Client: I want to learn what makes a binder better against one target, a methyltransferase domain-containing protein from Agromyces. Here are the two starting sequences.
Target: MLRARADLLGSGAYAPISTALVDAVRSIPDATQANPAGRPGSGLRVADLGCGTGHYSSELARALPELEFLLADRSPDAVRASLRGLPAATGVVLDIWRPLPIRTGRVDVILNVFAPRNLEEFARVLVPGGNLLTVVPTERHLMELRRDGLMLDIPGGKSSRLIEQLAEAGFALSSNAPVEYALDSDATTRLLLAEMGPSAHHAAALAQDAAGGRAKSDAIESVTVSIELLHFTLAAHT
Starting design, a 67-residue minibinder: KKELFEKFIESLKKMDFYPEYLKEIEKALKKFADDDDDDDEFIEIDSEYIKGKLDLSDNRPILYPKR

Computed backbone of the complex, before any changes:
């Protein structure tokens, strides 16, 4: 499962999302600096909370080699896989819903890509003016798979609700970058996309159809990738 | 083995982990390093601040904090 996810992401299936993330981080002051003001001997500190295979952090590290990474996921296998792609990083198995083991005001950037959120802890560990980059699927994301009953529906208004919740936690929206494109997919790719999605139940159904030959067409079918990349900044502590 | 542990501790210091976590990890690593016949891929820790496994496989240990 993790290997299949890594292979799909490595093939460039979500490359436009990675590009949007790189562009957003590059816009942060000192993103290219080895020694930002106030912290000698360290680049900007990025915590990838819910890192999965570490794909996005690996892409960031390649584009912005001065960044320092913490890779965190509740799955030990995910953290291990991510460290293979970014061996200079620090890997931690943790539950984002529990208190983080990081001191207050020490992280420059949080990545939260298709992962759970703990807004109180995110606000606590970020430096004043620190950055949260989060990716939220729109209701159109992979809609072809949901139409066929292979994935659960995504409710509308997710970004608006998140913006309101984050405002209550002291975050201001700095930018919203929608990313939407068509991805040509064979049956294997559609299976992998469903396995990466929010429902393992529908992943099992998709695998069963492939085994039964009912959806075994080798035909390439288009699926819709649709997300919003939200960039928040934390208000300065008083 | 010992060099890997030292690199791991330094990476946690660099990321500003709580000193209490660092002390517990250092204690566990010293105990493990003194026991040369251990082939396990992880160290189980159950202390005030850490409950879980310190994974020793691959190139870097992986921390399982209680908090």
């Amino acid at each position: 499962m993790l290997r299949a996810r890594a292979d799909l992401l490595g093939s460039g299936a979500y490359a436009p999302i990675s590009t949007a993330l790189v562009d957003a981080v590059r816009s942060i002051p000192d993103a290219t600096q080895a020694n930002p003001a106030g912290r000698p001997g360290s680049g900007l500190r990025v915590a990838d909370l819910g890192c999965g295979t570490g794909h996005y952090s690996s892409e960031l590290a390649r584009a912005l080699p001065e960044l320092e990474f913490l890779l965190a996921d509740r799955s030990p296998d995910a953290v291990r896989a991510s460290l293979r792609g970014l061996p200079a990083a620090t890997g931690v198995v943790l539950d984002i819903w529990r208190p983080l083991p990081i001191r207050t005001g020490r992280v420059d950037v949080i990545l939260n890509v298709f992962a759970p959120r703990n807004l109180e802890e995110f606000a606590r560990v970020l430096v004043p003016g620190g950055n949260l980059l989060t990716v939220v699927p729109t209701e159109r994301h992979l809609m072809e798979l949901r139409r066929d009953g292979l994935m659960l529906d995504i409710p509308g208004g997710k970004s608006s609700r998140l913006i309101e919740q984050l405002a209550e936690a002291g975050f201001a929206l700095s930018s919203n970058a929608p990313v939407e494109y068509a991805l040509d997919s064979d049956a294997t790719t559609r299976l992998l996309l469903a396995e990466m999605g929010p429902s393992a139940h529908h992943a099992a159904a998709l695998a069963q159809d492939a085994a039964g030959g009912r959806a075994k067409s080798d035909a390439i079918e288009s699926v819709t990738v649709s997300i919003e990349l939200l960039h928040f900044t934390l208000a300065a502590h008083t | 083995k010992k060099e890997l542990f030292e690199k791991f501790i330094e990476s946690l210091k660099k990321m500003d982990f709580y000193p209490e976590y660092l002390k517990e990890i250092e204690k566990a690593l010293k105990k493990f390093a003194d026991d040369d016949d251990d082939d396990d891929e992880f160290i189980e820790i159950d202390s005030e601040y850490i409950k879980g496994k310190l994974d020793l496989s691959d190139n870097r240990p992986i921390l399982y904090p209680k908090r």
How does this design sit on the target?

Consultant: No laboratory test stands behind any of this: the structures and every effect on binding are a model's predictions. In the modelled complex, the binder covers a greasy patch ringed by arginines. From its first helix, Ser11 meets the target's Thr90, Lys14 forms a salt bridge with Glu68, and Met15 rests on Arg45, Phe69 and Leu70. In the loop that follows, Asp16 pairs with Arg45 and Arg106, Phe17 lies against Leu70, Val92, Pro101 and Ile102, and Tyr18 reaches Arg124. Further along, Asp55 and Asp58 both pair with the target's Arg80. The binder's last strand runs beside Val92 and Val93, with Ile62 on the nonpolar surface and Leu63 bonded backbone to backbone with Val93.

Client: Start with the loop after the first helix. What does F17L do?

Consultant: F17L is predicted to bind more weakly than the starting design, which stays the best design so far. Phe17 touches the target's Leu70, Val92, Pro101 and Ile102. With leucine the model settles on no trustworthy placement, so the new contacts can't be read. Leucine is still nonpolar but smaller and not aromatic, which may suit this broad greasy contact less well.

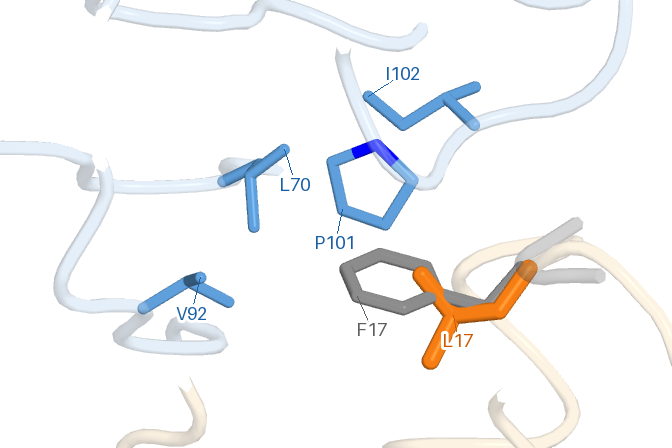
F17L on the binder, with the old side chain in gray, the new one in orange and the target's Leu70, Val92, Pro101 and Ile102 in blue. Dashes in these pictures mark polar contacts in a single prediction; a bond that most other predictions lack is treated as absent in the text.

Client: And F8H together with L63R?

Consultant: The pair is predicted to bind more weakly, so neither replacement is kept. Phe8, in the first helix, only grazes the target's Gly91, while Leu63 in the last strand holds its backbone pairing with Val93. The variant's pose is too uncertain to show what becomes of either. Arginine brings charge to a largely nonpolar stretch, a possible cost, but the two changes can't be separated.

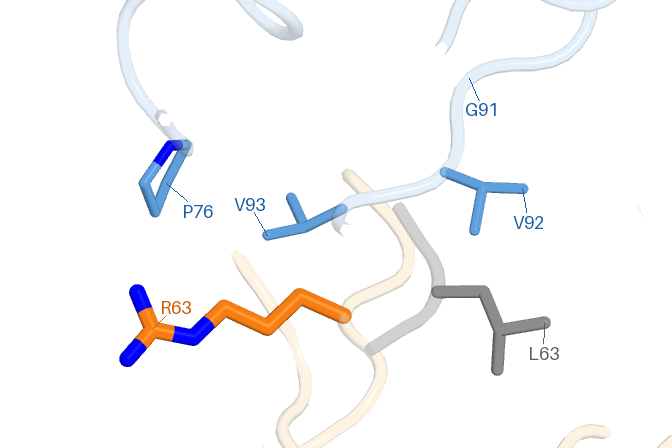
L63R on the binder, beside the target's Pro76, Gly91, Val92 and Val93.

Client: What about D58E, a swap of one acid for another?

Consultant: D58E is predicted to bind more weakly here, and the starting design remains the reference. Asp58 sits in the loop before the last strand and forms a salt bridge with the target's Arg80. Glutamate keeps the charge on a longer side chain, and that extra length may not fit these surroundings. The model gives no reliable view of the new contact.

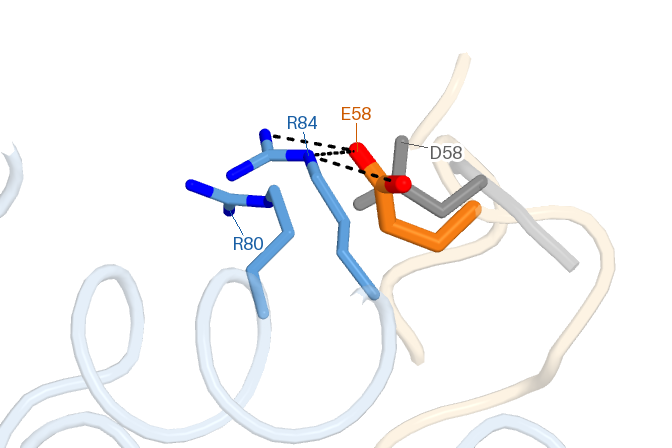
D58E on the binder, near the target's Arg80 and Arg84.

Client: Next, four replacements at once: F17Y, P61S, L63I and Y64R.

Consultant: This variant is predicted to bind more weakly and is set aside. Before the change, Phe17 fills its greasy contact, Pro61 skims Gly91, Leu63 pairs with Val93, and Tyr64 covers the target's Pro76 and Val93. Afterwards, none of the four can be placed with confidence. Swapping Tyr64 for a charged arginine beside nonpolar residues is one plausible problem, though the blame can't be assigned.

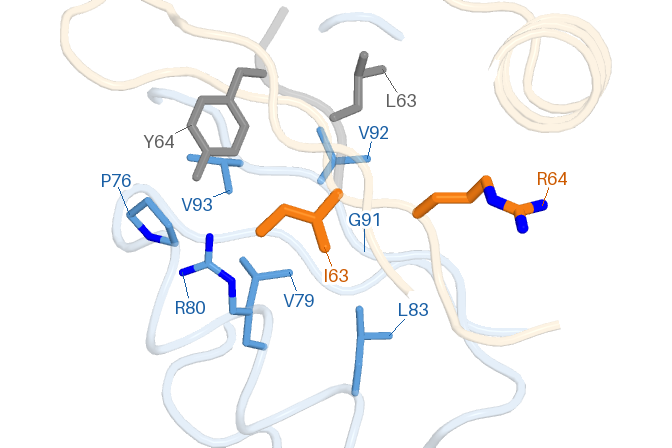
L63I and Y64R on the binder, with the target's Pro76, Val79, Arg80, Leu83, Gly91, Val92 and Val93.

Client: Does F17Y fare differently alongside D58E, N59Q and K66M?

Consultant: That combination, too, is predicted to bind more weakly, leaving the starting design in front. Phe17 and Asp58 have the contacts already described, Asn59 has no steady one, and Lys66 bonds through its backbone to the target's Arg98. The modelled pose is again too unsure to interpret. Tyrosine adds a polar group where phenylalanine meets mostly nonpolar residues, which may hurt, but four changes are mixed here.

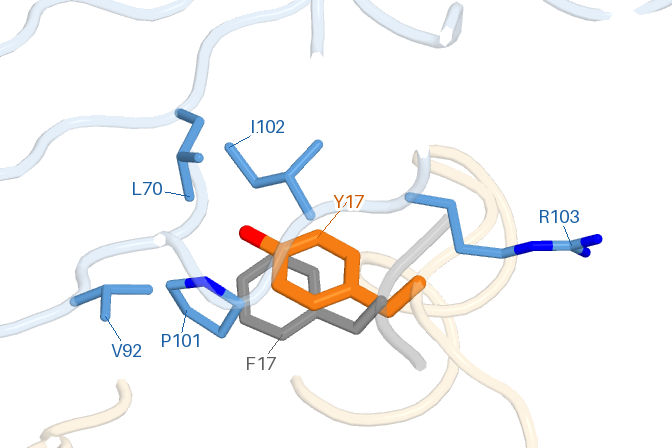
F17Y on the binder, with the target's Leu70, Val92, Pro101, Ile102 and Arg103.

Client: Now a single change in the last strand: I62R.

Consultant: I62R is predicted to bind more weakly and isn't carried forward. Ile62 lies against the target's Val79, Arg80, Leu83, Val92 and Val93. A positive charge suits neither those nonpolar side chains nor the neighbouring Arg80, which is the likely reason. How the arginine would actually sit is unresolved.

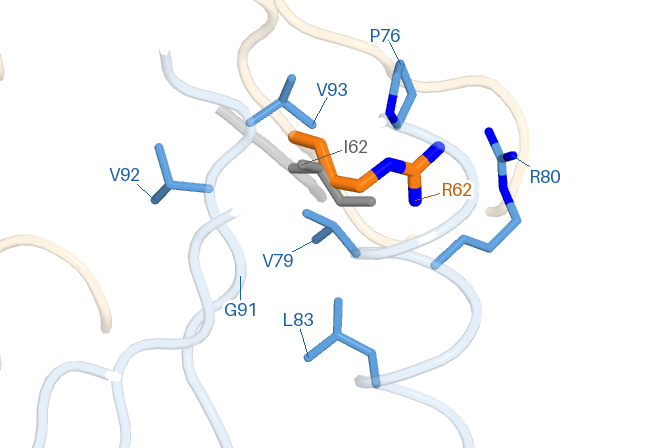
I62R on the binder, surrounded by the target's Pro76, Val79, Arg80, Leu83, Gly91, Val92 and Val93.

Client: Then take D16G, R60N, I62V and R67Y together.

Consultant: This variant is predicted to bind far more tightly. It becomes the best design so far, and all four replacements are carried forward. Gly16 gives up Asp16's salt bridges with Arg45 and Arg106 but keeps the backbone pairing with Arg103. Asn60 still touches Leu83 and now bonds to Arg80 through its backbone and to the backbone of Pro87 through its side chain. Val62 keeps Val79 and Arg80 but loses three other contacts, and Tyr67 gains a backbone bond to Arg98. Elsewhere, Leu12 now touches Thr90, while Ser57 loses its bond to Arg80. Removing Arg60 and Arg67 takes positive charge away from an arginine-rich surface, which may help, but no single replacement earns the credit.

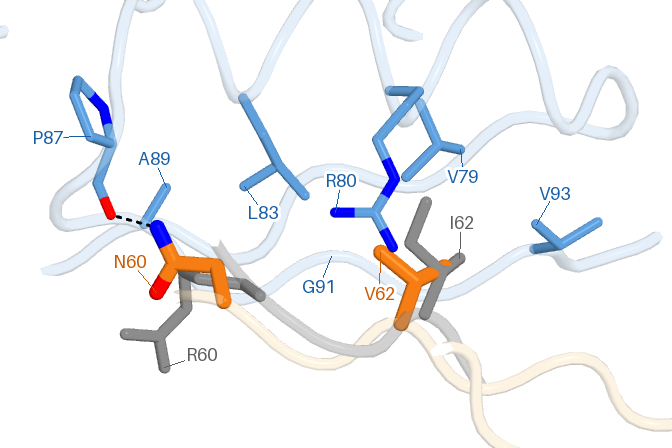
I62V and R60N on the binder, with the target's Val79, Arg80, Leu83, Pro87, Ala89, Gly91 and Val93.

Client: On that design, what do K14E, M15W, Y18L and L63F do?

Consultant: Together they are predicted to bind more weakly, so all four are dropped. Glu14 gains backbone bonds to Arg45 and Arg106, and Trp15 touches more of the target than Met15 did, adding Val46 and Val107. Leu18, however, loses Tyr18's contacts with Ile102 and Arg103 and its bond to Arg124. Phe63 keeps the pairing with Val93 but not the contact with Val92. Leucine has no polar group to replace the tyrosine's bond, a likely part of the cost.

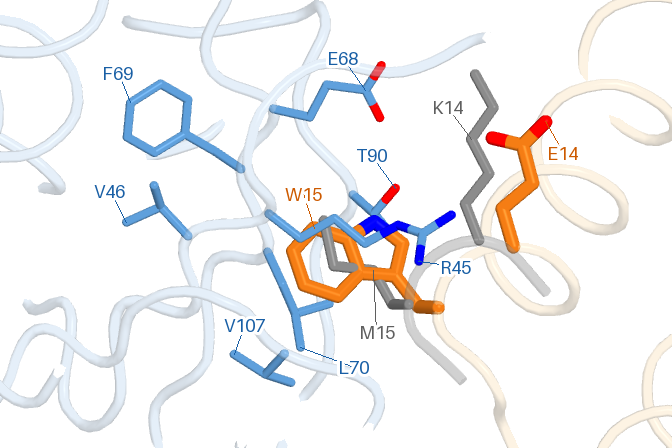
M15W and K14E on the binder, with the target's Arg45, Val46, Glu68, Phe69, Leu70, Thr90 and Val107.

Client: Try D58E again, now on the improved design.

Consultant: This time D58E is predicted to bind more tightly, and it joins the best design so far. Asp58 pairs with the target's Arg80; Glu58 rests against Arg80 and forms its salt bridge with Arg84 instead. The longer acid probably makes that partner reachable. Tyr67 loses its backbone bond to Arg98 along the way. The same replacement fell short on the starting design, so its value depends on the residues around it.

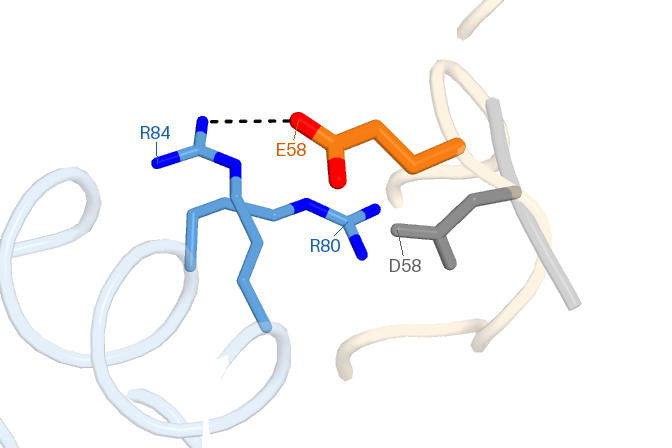
D58E on the improved binder, with the target's Arg80 and Arg84.

Client: What if the valine in the last strand shrinks, as in V62A?

Consultant: V62A is predicted to bind far more weakly, and Val62 stays. The valine touches the target's Val79 and Arg80; the alanine has no steady contact at all. Asp55 and Asn60 also lose their backbone bonds to Arg80, while Lys14 gains one to Arg45. Alanine is probably too small to fill the space.

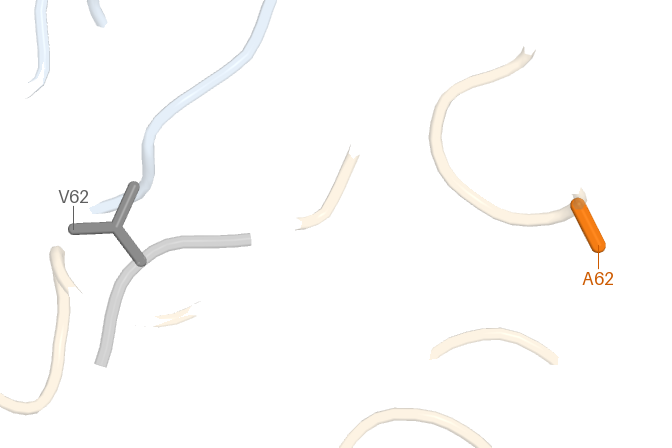
V62A, with the old binder laid onto the new pose and no target residue close enough to be drawn.

Client: And E41D with L63F?

Consultant: The pair is predicted to bind more tightly, and both replacements are carried forward. Residue 41 sits in a loop with no steady target contact before or after. Phe63 keeps its backbone pairing with Val93 but gives up Leu63's contact with Val92, which Val62 now picks up. These contacts don't clearly explain the gain, nor do they show which replacement brings it.

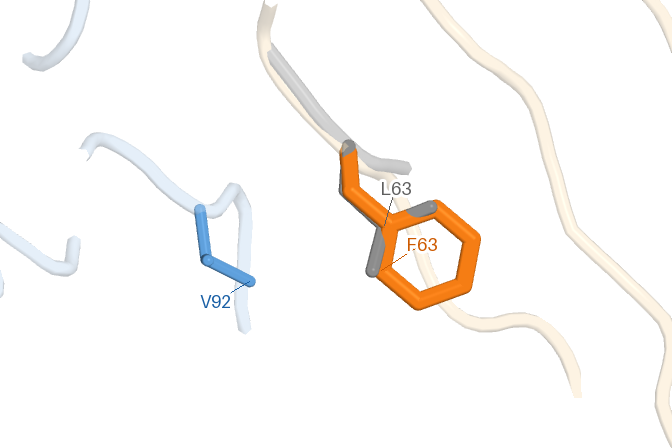
L63F on the binder, with the target's Val92.

Client: How does Y64I compare?

Consultant: Y64I is predicted to bind about as tightly as the best design so far, so Tyr64 is kept. Ile64 still touches the target's Val93 but no longer Pro76, and Tyr67 loses its bond to the backbone of Pro99. A nonpolar side chain seems to be enough for most of this position's work.

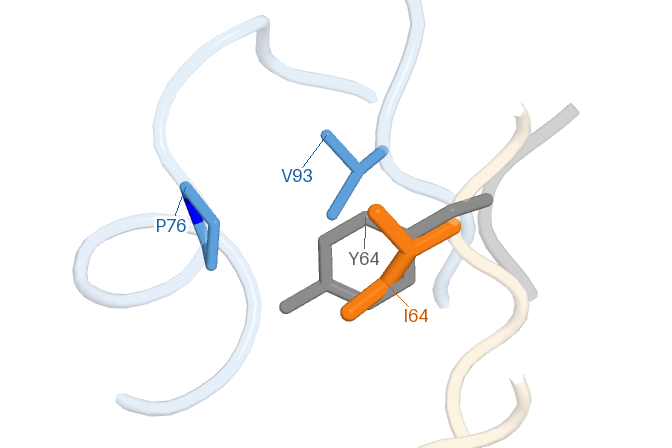
Y64I on the binder, with the target's Pro76 and Val93.

Client: What about L56R with V62L?

Consultant: That variant is predicted to bind far more weakly and is rejected. The whole pose shifts. Leu56 only brushed Arg80, and Arg56 has no steady contact; Leu62 merely grazes Val93, where Val62 met Val79, Arg80 and Val92. Asp55 loses both its bonds with Arg80, and Glu58 no longer rests on it. A new positive charge near Arg80 may be repelled, but leucine's part can't be ruled out.

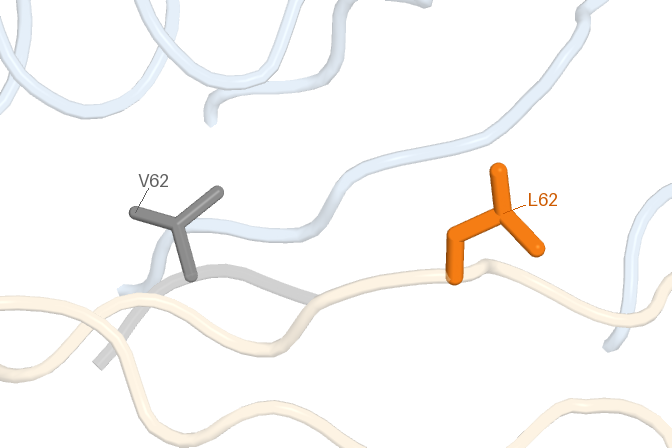
V62L, with the old binder laid onto the new pose and no target residue close enough to be drawn.

Client: Then V62A once more, this time with P65A?

Consultant: The pair is predicted to bind far more weakly, and neither is kept. Ala62 only skims Val79, Leu83 and Gly91. Ala65 gains a backbone pairing with Val93 but loses Pro65's contact with Leu94. The backbone bonds from Asp55 and Asn60 to Arg80 go, as does Tyr67's bond to Pro99. Lost nonpolar bulk at position 62 is again the likeliest cause, given how V62A fared alone.

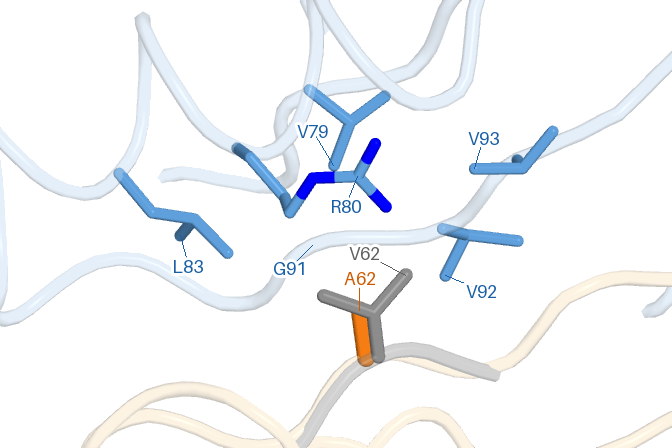
V62A on the binder, with the target's Val79, Arg80, Leu83, Gly91, Val92 and Val93.

Client: And M15F combined with E58P?

Consultant: It is predicted to bind more weakly, so Met15 and Glu58 remain. Phe15 reaches more of the target than methionine, adding Val46 and Glu68, and Lys14 gains contacts with Ser42 and Arg45. Pro58 still touches Arg80 but loses the salt bridge with Arg84. Proline carries no charge to answer that arginine, which probably matters, though the phenylalanine may share the blame.

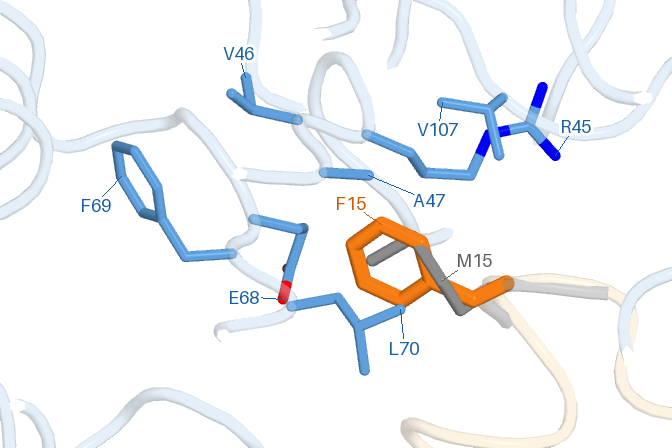
M15F on the binder, with the target's Arg45, Val46, Ala47, Glu68, Phe69, Leu70 and Val107.

Client: What about M15Q with N60H?

Consultant: This one is predicted to bind more weakly, and the design is unchanged. Gln15 keeps only Leu70 of the three residues Met15 touches. His60 holds both of Asn60's bonds and adds contact with Pro87, while Phe8 loses Thr90. The more polar glutamine may suit the greasy part of this site poorly, but the pair leaves that unproven.

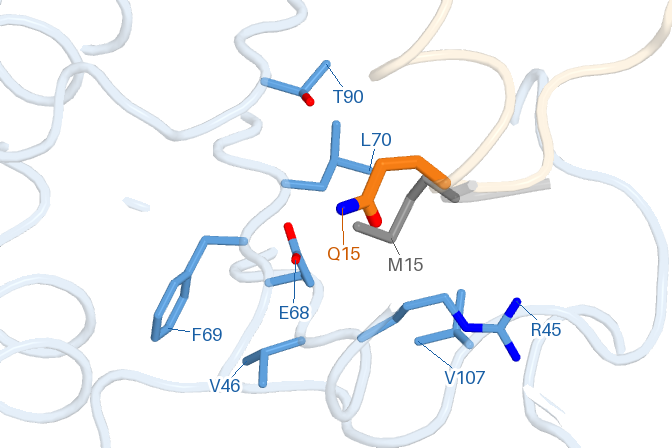
M15Q on the binder, with the target's Arg45, Val46, Glu68, Phe69, Leu70, Thr90 and Val107.

Client: And S57V, by itself?

Consultant: S57V is predicted to bind far more weakly, so Ser57 stays. Serine barely meets Arg80, and valine has no steady contact, yet the whole pose shifts. Asp55 loses its bonds with Arg80 and Glu58 its contact there, while Lys14, Asn59 and Val62 each gain something. Valine is bulkier and nonpolar, perhaps a poor fit between two acidic neighbours, but the contacts alone don't explain so large a drop.

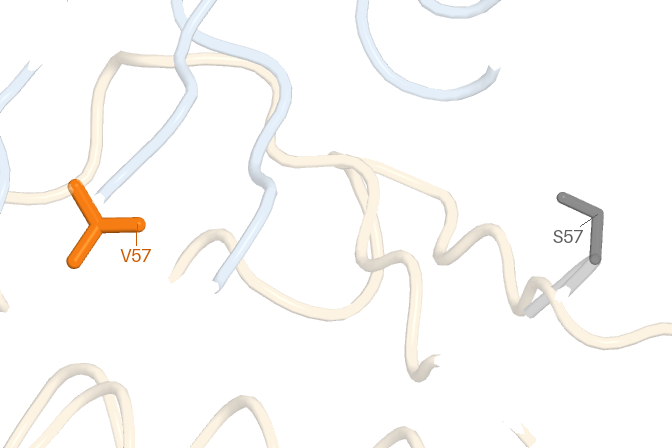
S57V, with the old binder laid onto the new pose and no target residue close enough to be drawn.

Client: Which design stands at the end?

Consultant: The one carrying D16G, E41D, D58E, R60N, I62V, L63F and R67Y, predicted to bind far more tightly than the starting design.
Final design: KKELFEKFIESLKKMGFYPEYLKEIEKALKKFADDDDDDDDFIEIDSEYIKGKLDLSENNPVFYPKY

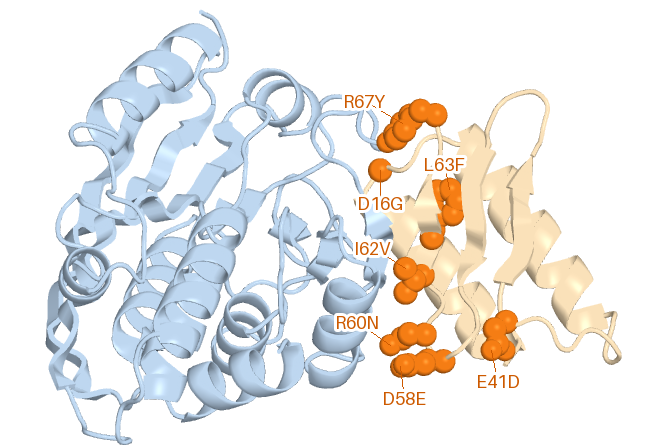
The whole final complex, with the target in pale blue, the binder in pale orange and the side chains that differ from the start as orange spheres.

Client: So what does this target want from a binder?

Consultant: The predictions favor a nonpolar core with acids beside it. At position 62, they favor a compact nonpolar side chain: valine serves well, while alanine and arginine each cost binding on their own, and leucine fails in company. Position 17 favors phenylalanine over leucine; tyrosine did poorly only within groups. Position 64 accepts tyrosine or isoleucine about equally.

Around the target's Arg80 and Arg84, they favor acids: Asp55, which was never varied, and Glu58, whose advantage over aspartate appears only in the improved design. Ser57 between them is best left alone.

Met15 is the safer choice, since tryptophan, phenylalanine and glutamine all sat in weaker variants, though always with other changes. Tyr18 likewise looks worth keeping for its reach to Arg124. Gly16, Asn60 and Tyr67 arrived in one successful group, and Phe63 in another with Asp41, so their separate worth is unknown.

What to avoid is positive charge against the nonpolar strand or near the target's arginines, and lost bulk at position 62. Nor should contacts simply be counted: larger side chains at position 15 touched more of the target in variants that were still predicted to bind more weakly.